# Substitutions in a minibinder against a thioredoxin domain-containing protein

The target was a thioredoxin domain-containing protein from a marine sediment metagenome, possibly represented here by a single domain. All structures and changes in binding were computed, and none was checked by experiment.

Target sequence: MNFLQVIYFYQTGCPACEEIRPLLDKAVAHYAQCGVVVRYVDVHHEGLTADTMQVQETPTVIGTRNHSPVTRMIGAQNADQRLGQLFTELLSGGSCAVQPWRGDV

Starting binder sequence: GNKDDDNRFLIDLAINRLRQYIRALIAEKSERRFIKLLILMIKFLRRFKRAIKRASPEERREVRRLLEEQEEKFSRHRPKYARILRRLFRELMQ

Here is the predicted structure of the unmutated complex.
Amino acid sequence: MNFLQVIYFYQTGCPACEEIRPLLDKAVAHYAQCGVVVRYVDVHHEGLTADTMQVQETPTVIGTRNHSPVTRMIGAQNADQRLGQLFTELLSGGSCAVQPWRGDV
Amino acid sequence: GNKDDDNRFLIDLAINRLRQYIRALIAEKSERRFIKLLILMIKFLRRFKRAIKRASPEERREVRRLLEEQEEKFSRHRPKYARILRRLFRELMQ
């Protein structure tokens, strides 16, 4: 059984982070039945975690399978599409039969 | 507490990354690329040390068992560098 996690790296005072947050929350909810766990990491308070995952800028979203990175999204450009792609990659090869998230436009 | 939960998460991520480094070092055929990978792992270990300093006694024991297992595996495949790895792992746990 795989431990599926999405880790969202952000910081206070980041407009792009504020833009991404509601989209990420909706994508996580769409895939909640697949067992994906979300974690929010403020890079100024959990700097060791950000360093360990080699996060150089915010926002960054990383999908991990059993604590191993398998996909990441850096920045906020085209977040609807790129979040959908991130979850598709994270869930690839699994048995979760949820339709791909298409964003919340 | 919250600090312990956050550090537990960090240690899980770091353990996995260390296994990946050791696997890559064992498999690398080019001495030049091996040395570059070793340098990258050393930089990673410096960051991991900060998490270990915050770790509970149980978390530290878990890491030590992992390091002993990885050191044994590495030394069998890469005896030339075994002393260096033992020193790095000892310093990590200080």
């Amino acid at each position: 059984m795989n431990f599926l996690q999405v880790i969202y790296f952000y910081q206070t005072g980041c407009p792009a982070c504020e833009e991404i947050r509601p989209l990420l929350d909706k994508a996580v909810a769409h895939y909640a039945q697949c067992g994906v766990v979300v974690r929010y990491v403020d890079v100024h308070h959990e700097g060791l975690t950000a360093d360990t995952m080699q996060v150089q800028e915010t926002p960054t979203v990383i999908g991990t399978r059993n604590h191993s990175p398998v996909t990441r999204m850096i920045g906020a450009q085209n977040a609807d599409q790129r979040l959908g792609q991130l979850f598709t990659e994270l869930l690839s090869g699994g048995s979760c039969a949820v339709q791909p998230w298409r964003g919340d436009v | 507490g919250n600090k312990d939960d956050d550090n537990r998460f960090l240690i899980d991520l770091a353990i996995n990354r260390l296994r990946q480094y050791i696997r890559a070092l064992i498999a690398e055929k080019s001495e030049r690329r091996f040395i570059k990978l070793l340098i990258l792992m050393i930089k990673f270990l410096r960051r991991f040390k900060r998490a270990i300093k915050r770790a509970s006694p149980e978390e530290r024991r878990e890491v030590r068992r992992l390091l002993e297992e990885q050191e044994e595996k590495f030394s069998r495949h890469r005896p030339k560098y075994a002393r260096i790895l033992r020193r790095l792992f000892r310093e990590l746990m200080q």

The target site comprised helical residues Leu48, Thr49 and Asp51 through Met53, strand residues Gln5, Ile7, Arg39, Ser68 and Pro69, and loop residues Gln54 and His67. The 94-residue binder, which carried all substitutions, met it with helices 1 and 2 and served as the first running best.

## D5Q + L10V + R17E + R50I

The predicted affinity conferred by D5Q + L10V + R17E + R50I fell far below that of the running best, and no reliable pose emerged. Binder Arg17 had hydrogen-bonded to target Gln54 and the Thr52 backbone, while binder Leu10 and Arg50 had packed against target Leu48. Charge reversal and shorter side chains may have disturbed these contacts.

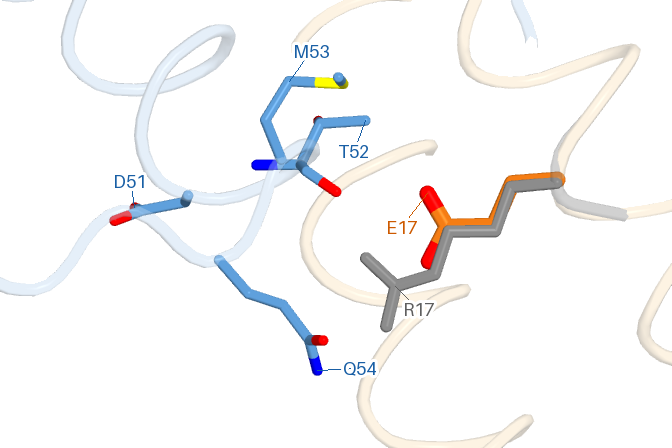
R17E (old side chain gray, new orange) overlaid on the earlier pose near target Thr52 and Gln54 (blue). Each close-up shows one of several predicted models, with close polar atoms joined by dashes; a bond that most other predictions lack is treated as absent in the text.

## F9L + R17K + R50L + R54H

In this model, F9L + R17K + R50L + R54H appeared to leave the binder much worse at binding, with its placement uncertain. Binder Phe9 in helix 1 had rested on target Ile7, Arg39 and Thr49. Leucine kept the hydrophobic character but perhaps covered too little surface, though the other substitutions could also have contributed.

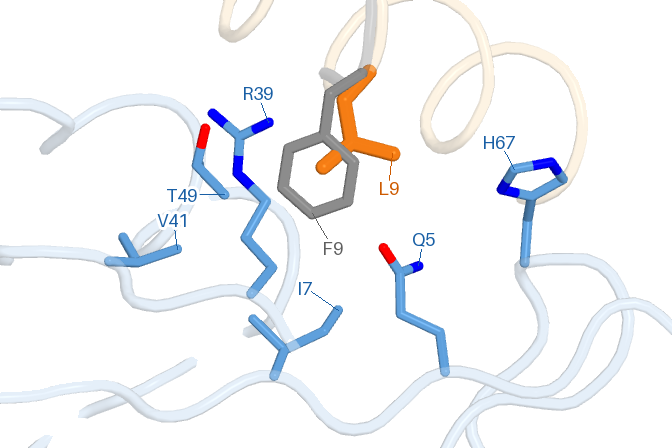
F9L overlaid on the earlier pose near target Ile7, Arg39 and Thr49.

## F9D + D12N + R17S + R54W

The modelled grip of the F9D + D12N + R17S + R54W variant loosened greatly, leaving no dependable pose. Aspartate put a charge where binder Phe9 had covered nonpolar target Ile7, probably a costly exchange. Binder Asp12, which had lain against target His67, also lost its charge.

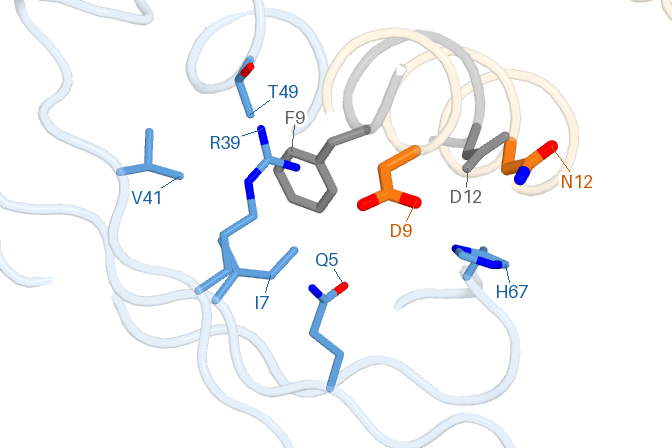
F9D and D12N near target Ile7, Arg39 and His67.

## R17S + F44N

With R17S + F44N in the binder, predicted affinity fell sharply and the pose was unresolved. Serine was probably too short to reproduce the hydrogen bonds of binder Arg17. Binder Phe44 in helix 2 had only grazed target Thr52, so asparagine there may instead have disturbed the binder's own packing.

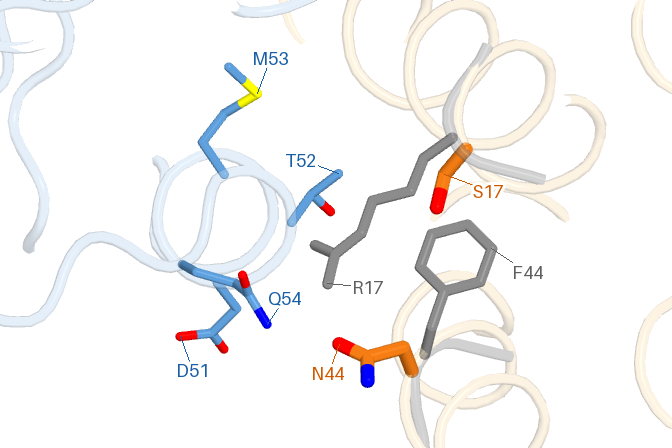
R17S and F44N overlaid on the earlier pose near target Thr52 and Gln54.

## D6G + D12G

The computed affinity conferred by D6G + D12G trailed the running best by far, without a credible pose. Glycine removed the side chains of binder Asp6, salt-bridged to target Arg39, and binder Asp12, beside target His67. Two flexible glycines may also have destabilized helix 1.

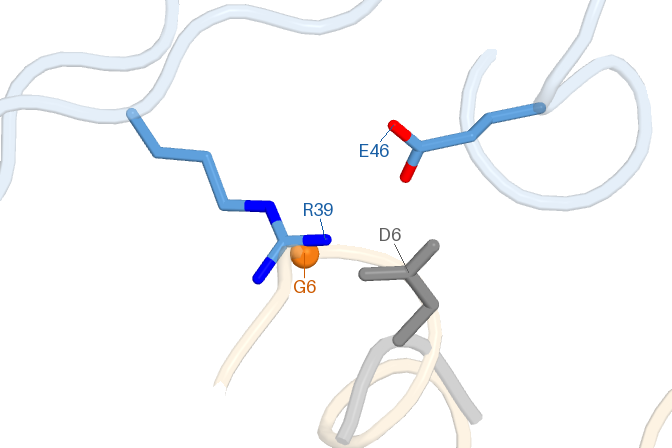
D6G overlaid on the earlier pose near target Arg39 and Glu46.

## F9H + R47L + E71A

F9H + R47L + E71A appeared in the model to make binding much worse, and the complex was poorly defined. Histidine retained a ring at binder position 9, but a smaller, more polar one, perhaps ill suited to target Ile7. Binder Arg47 had packed on target Asp51, whereas binder Glu71 had made no lasting contact.

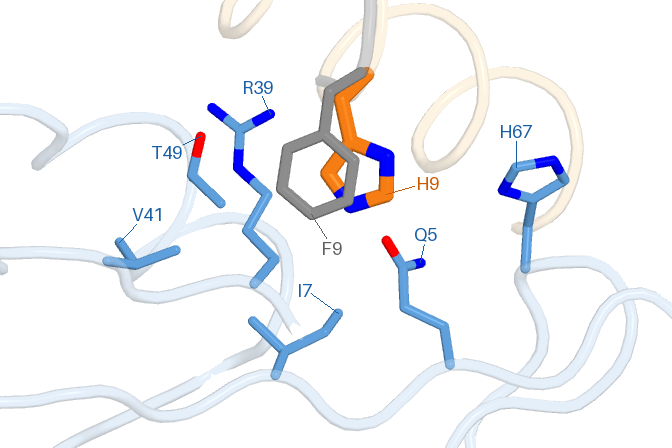
F9H overlaid on the earlier pose near target Ile7, Arg39 and Thr49.

## D5E + L13I + R47I + F74L

The predicted grip of the D5E + L13I + R47I + F74L variant tightened, making it the running best. Binder Leu13 had touched target Ile7, Met53 and His67; isoleucine settled on target Thr52 and Met53. Binder Ile47 kept the contact with target Asp51 and added Thr52. Nonpolar packing around this threonine may have outweighed the lost hydrogen bond from binder Arg17 to target Gln54. Binder Glu5 only brushed target Arg39, and binder Leu74 stayed off the interface.

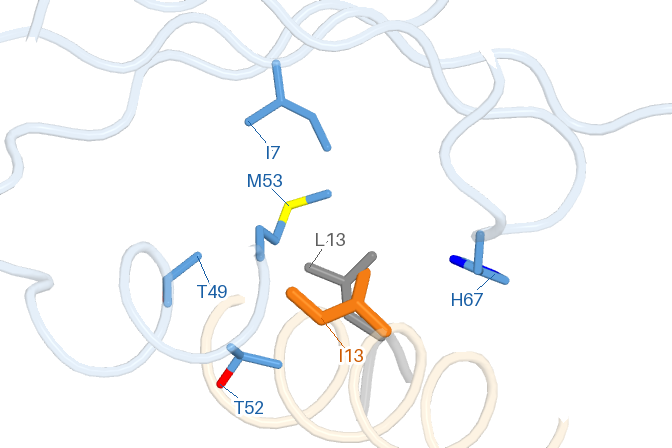
L13I near target Thr52, Met53 and His67.

## F9W + D12L + I13T + R50W

Introducing F9W + D12L + I13T + R50W lowered predicted affinity steeply and gave no trustworthy pose. Tryptophan may have crowded the site of binder Phe9, and threonine offered target Met53 less nonpolar surface than binder Ile13. R50W also removed the charge behind a salt bridge to target Asp51.

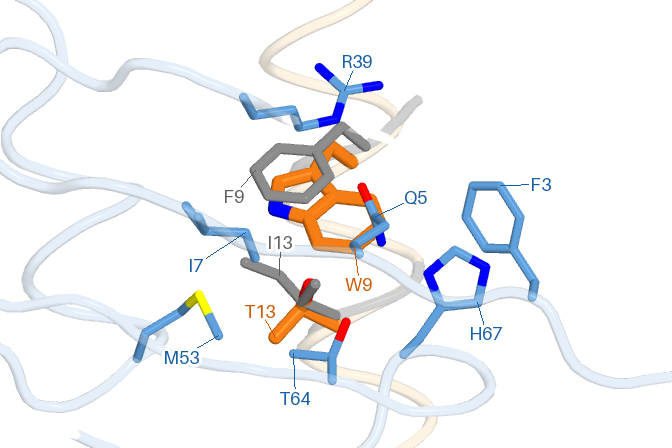
F9W and I13T overlaid on the earlier pose near target Ile7, Arg39 and Met53.

## N16Y + A51V + R54K

The predicted affinity conferred by N16Y + A51V + R54K trailed that of the running best. Binder Asn16 had contacted target His67 and Ser68, whereas tyrosine lay on target Ser68 and Pro69. Its bulk may explain why binder Gln20 lost its hydrogen bond to target Ser68. Binder Val51 and Lys54 both packed on target Leu48.

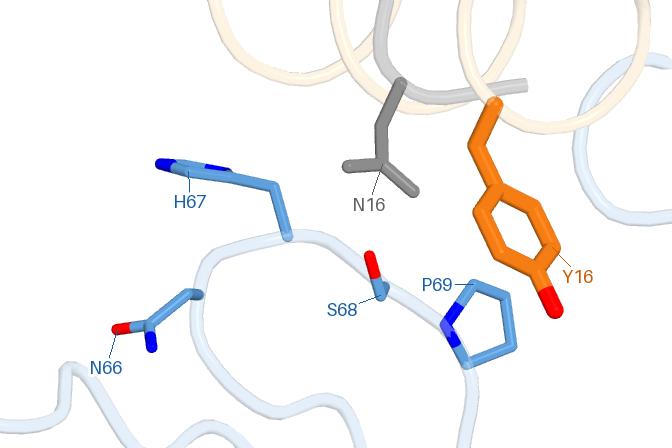
N16Y near target His67, Ser68 and Pro69.

## N16A + I47A + F89I

In this model, N16A + I47A + F89I appeared to improve binding, and the variant became the running best. Binder Ala16 still met target His67, while binder Ala47 left target Asp51 and Thr52 and just reached Leu48. Binder Ile89 lay outside the interface.

Small, helix-favoring alanines may have eased the fit. Binder Phe44 now packed on target Thr52, and an unfavorable approach of binder Asp6 to target Glu46 disappeared, although binder Arg17 lost its hydrogen bond to the target backbone.

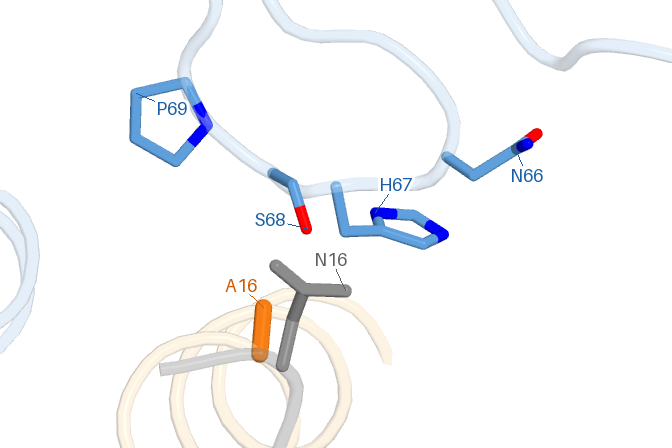
N16A near target His67 and Ser68.

## R17M + S75R

The computed grip of the R17M + S75R variant tightened, and it was carried forward. Binder Arg17 had by then only packed against target Thr52 and Gln54. In a shifted pose, methionine lay on target Met53 and Pro69, a plausible hydrophobic match, and binder Leu10 gained target Thr49 and Thr52. Binder Arg75 made no stable contact, though an indirect contribution remained possible.

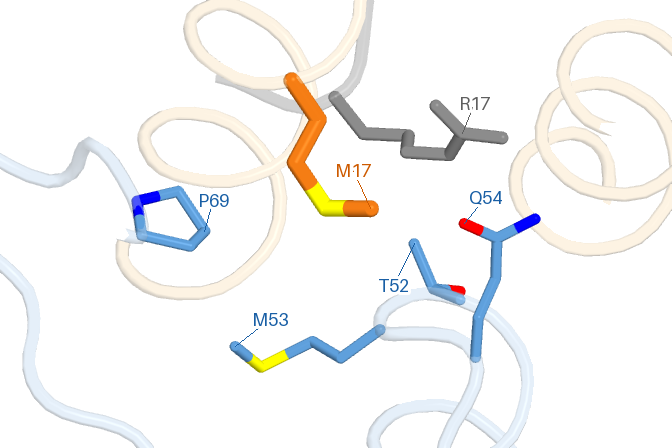
R17M near target Met53, Gln54 and Pro69.

## D6Q + D12I + P57R

When D6Q + D12I + P57R entered the binder, predicted affinity dropped markedly and no convincing pose remained. Neutral glutamine could not preserve the salt bridge from binder Asp6 to target Arg39, and isoleucine replaced the acid beside target His67. Binder Pro57 in helix 3 had made no steady target contact.

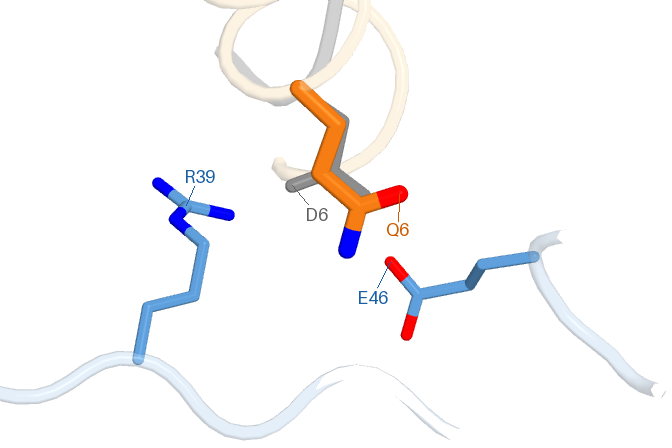
D6Q overlaid on the earlier pose near target Arg39 and Glu46.

## D6Q + R54L + Q94N

The predicted affinity conferred by D6Q + R54L + Q94N roughly equalled that of the running best, which was retained. Binder Gln6 gave up the salt bridge and only skimmed target Glu46, and binder Leu54 scarcely reached target Leu48. The bridge therefore seemed dispensable, pointing to D12I or P57R in the preceding variant.

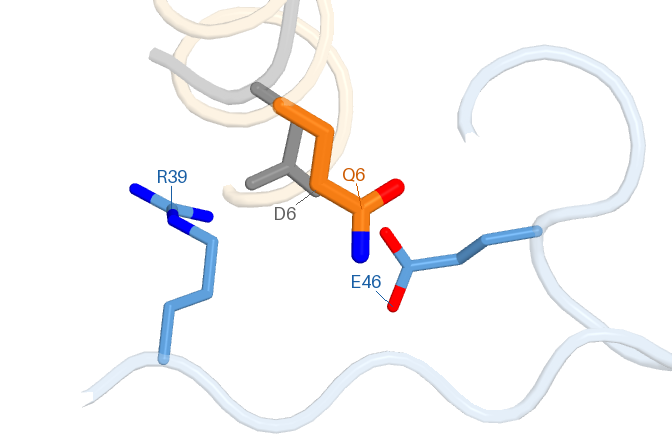
D6Q near target Arg39 and Glu46.

## F9H + L10E + Y21M

In this model, F9H + L10E + Y21M appeared to leave the binder far worse at binding, with no settled pose. Binder Leu10 had packed on target Leu48, Thr49 and Thr52, probably a poor setting for a carboxylate. Binder position 9 again became more polar, and methionine lacked the hydrogen-bonding hydroxyl of binder Tyr21, which had engaged target Gln54.

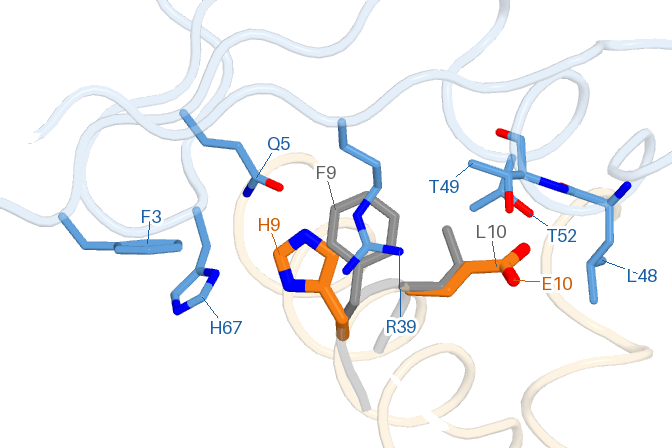
F9H and L10E overlaid on the earlier pose near target Arg39, Leu48 and Thr52.

## L10H + Q20T + F48H

The predicted grip of the L10H + Q20T + F48H variant loosened severely, and its position was uncertain. Histidines replaced two hydrophobic binder residues that had lain against target Thr52. Threonine was probably too short to keep the hydrogen bonds from binder Gln20 to target Ser68 and the Pro69 backbone.

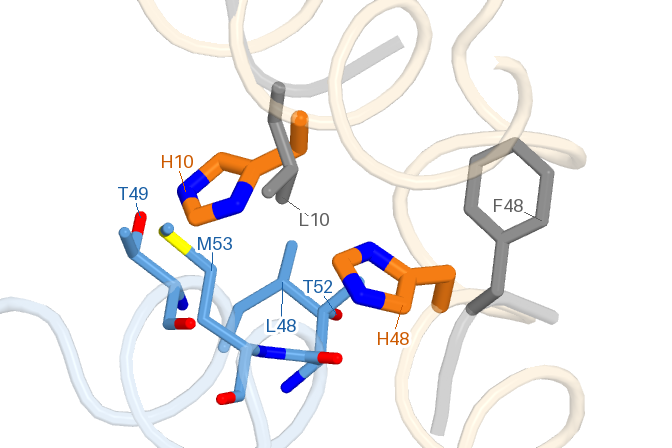
L10H and F48H overlaid on the earlier pose near target Leu48 and Thr52.

## D12I + I13V + R50K + E91D

With D12I + I13V + R50K + E91D, computed affinity fell greatly and the binder adopted a different pose. Binder Ile12 spread from target His67 onto Gln5, Met53 and Thr64, but binder Val13 traded target Met53 and His67 for Thr52. Binder Lys50 held neither target Leu48 nor Asp51. The new hydrophobic contacts apparently could not compensate.

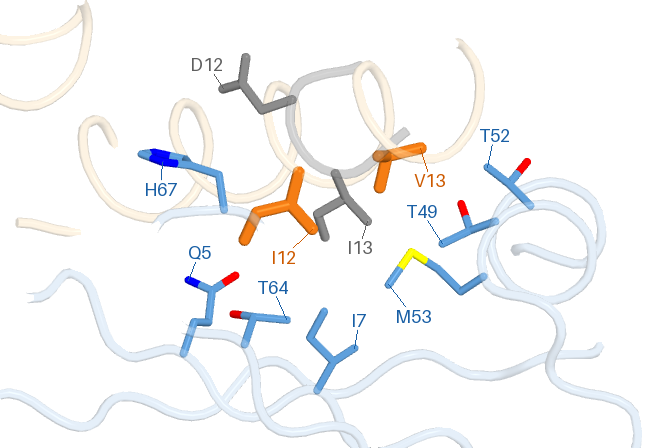
D12I and I13V near target Thr52, Met53 and His67.

## M17K + F48Q + R50L + R54S

The predicted affinity conferred by M17K + F48Q + R50L + R54S lay far below that of the running best, with no reliable pose. Lysine introduced a charge where binder Met17 had met nonpolar target Met53 and Pro69. The helix 2 substitutions replaced side chains that had engaged target Leu48, Asp51 and Thr52, possibly compounding the loss.

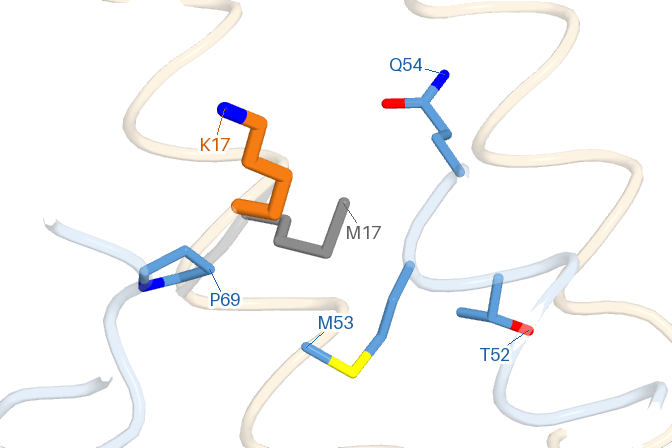
M17K overlaid on the earlier pose near target Met53 and Pro69.

## The overall best design

The best design carried D5E + L13I + N16A + R17M + R47A + F74L + S75R + F89I. It had a confidently modelled interface and was predicted to bind far better than the starting binder.

Final binder sequence: GNKDEDNRFLIDIAIAMLRQYIRALIAEKSERRFIKLLILMIKFLRAFKRAIKRASPEERREVRRLLEEQEEKLRRHRPKYARILRRLIRELMQ

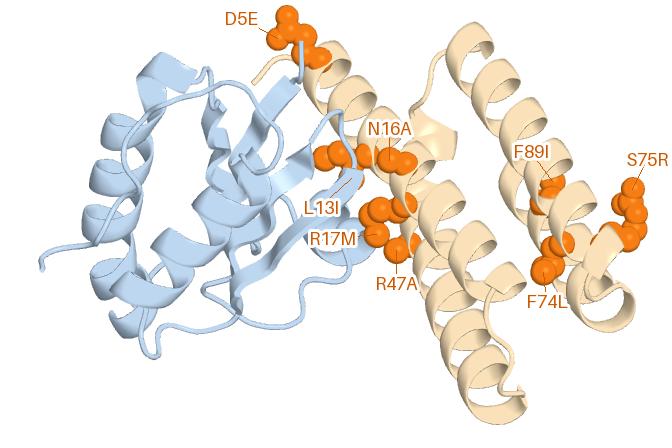
The final complex, with the target pale blue, the binder pale orange and side chains differing from the start as orange spheres.

## What the target favors

Because substitutions always came in groups, individual preferences remained inferences. The predictions favored a hydrophobic face on binder helix 1: Phe9 over target Ile7 and Arg39, Leu10 on target Leu48 and Thr52, and Ile13 and Met17 around target Met53. Small residues suited binder positions 16 and 47, while binder Phe44 and Phe48 covered target Thr52.

The favored design also paired binder Asp12 with target His67, binder Gln20 with target Ser68 and Pro69, binder Tyr21 with target Gln54, and binder Arg50 with target Asp51. The salt bridge from binder Asp6 appeared optional. Within the binder, the predictions argued against replacing Phe9, Asp12 or Arg50, placing polar residues at positions 10, 13, 44 or 48, adding bulk at 16, and introducing glycines into helix 1.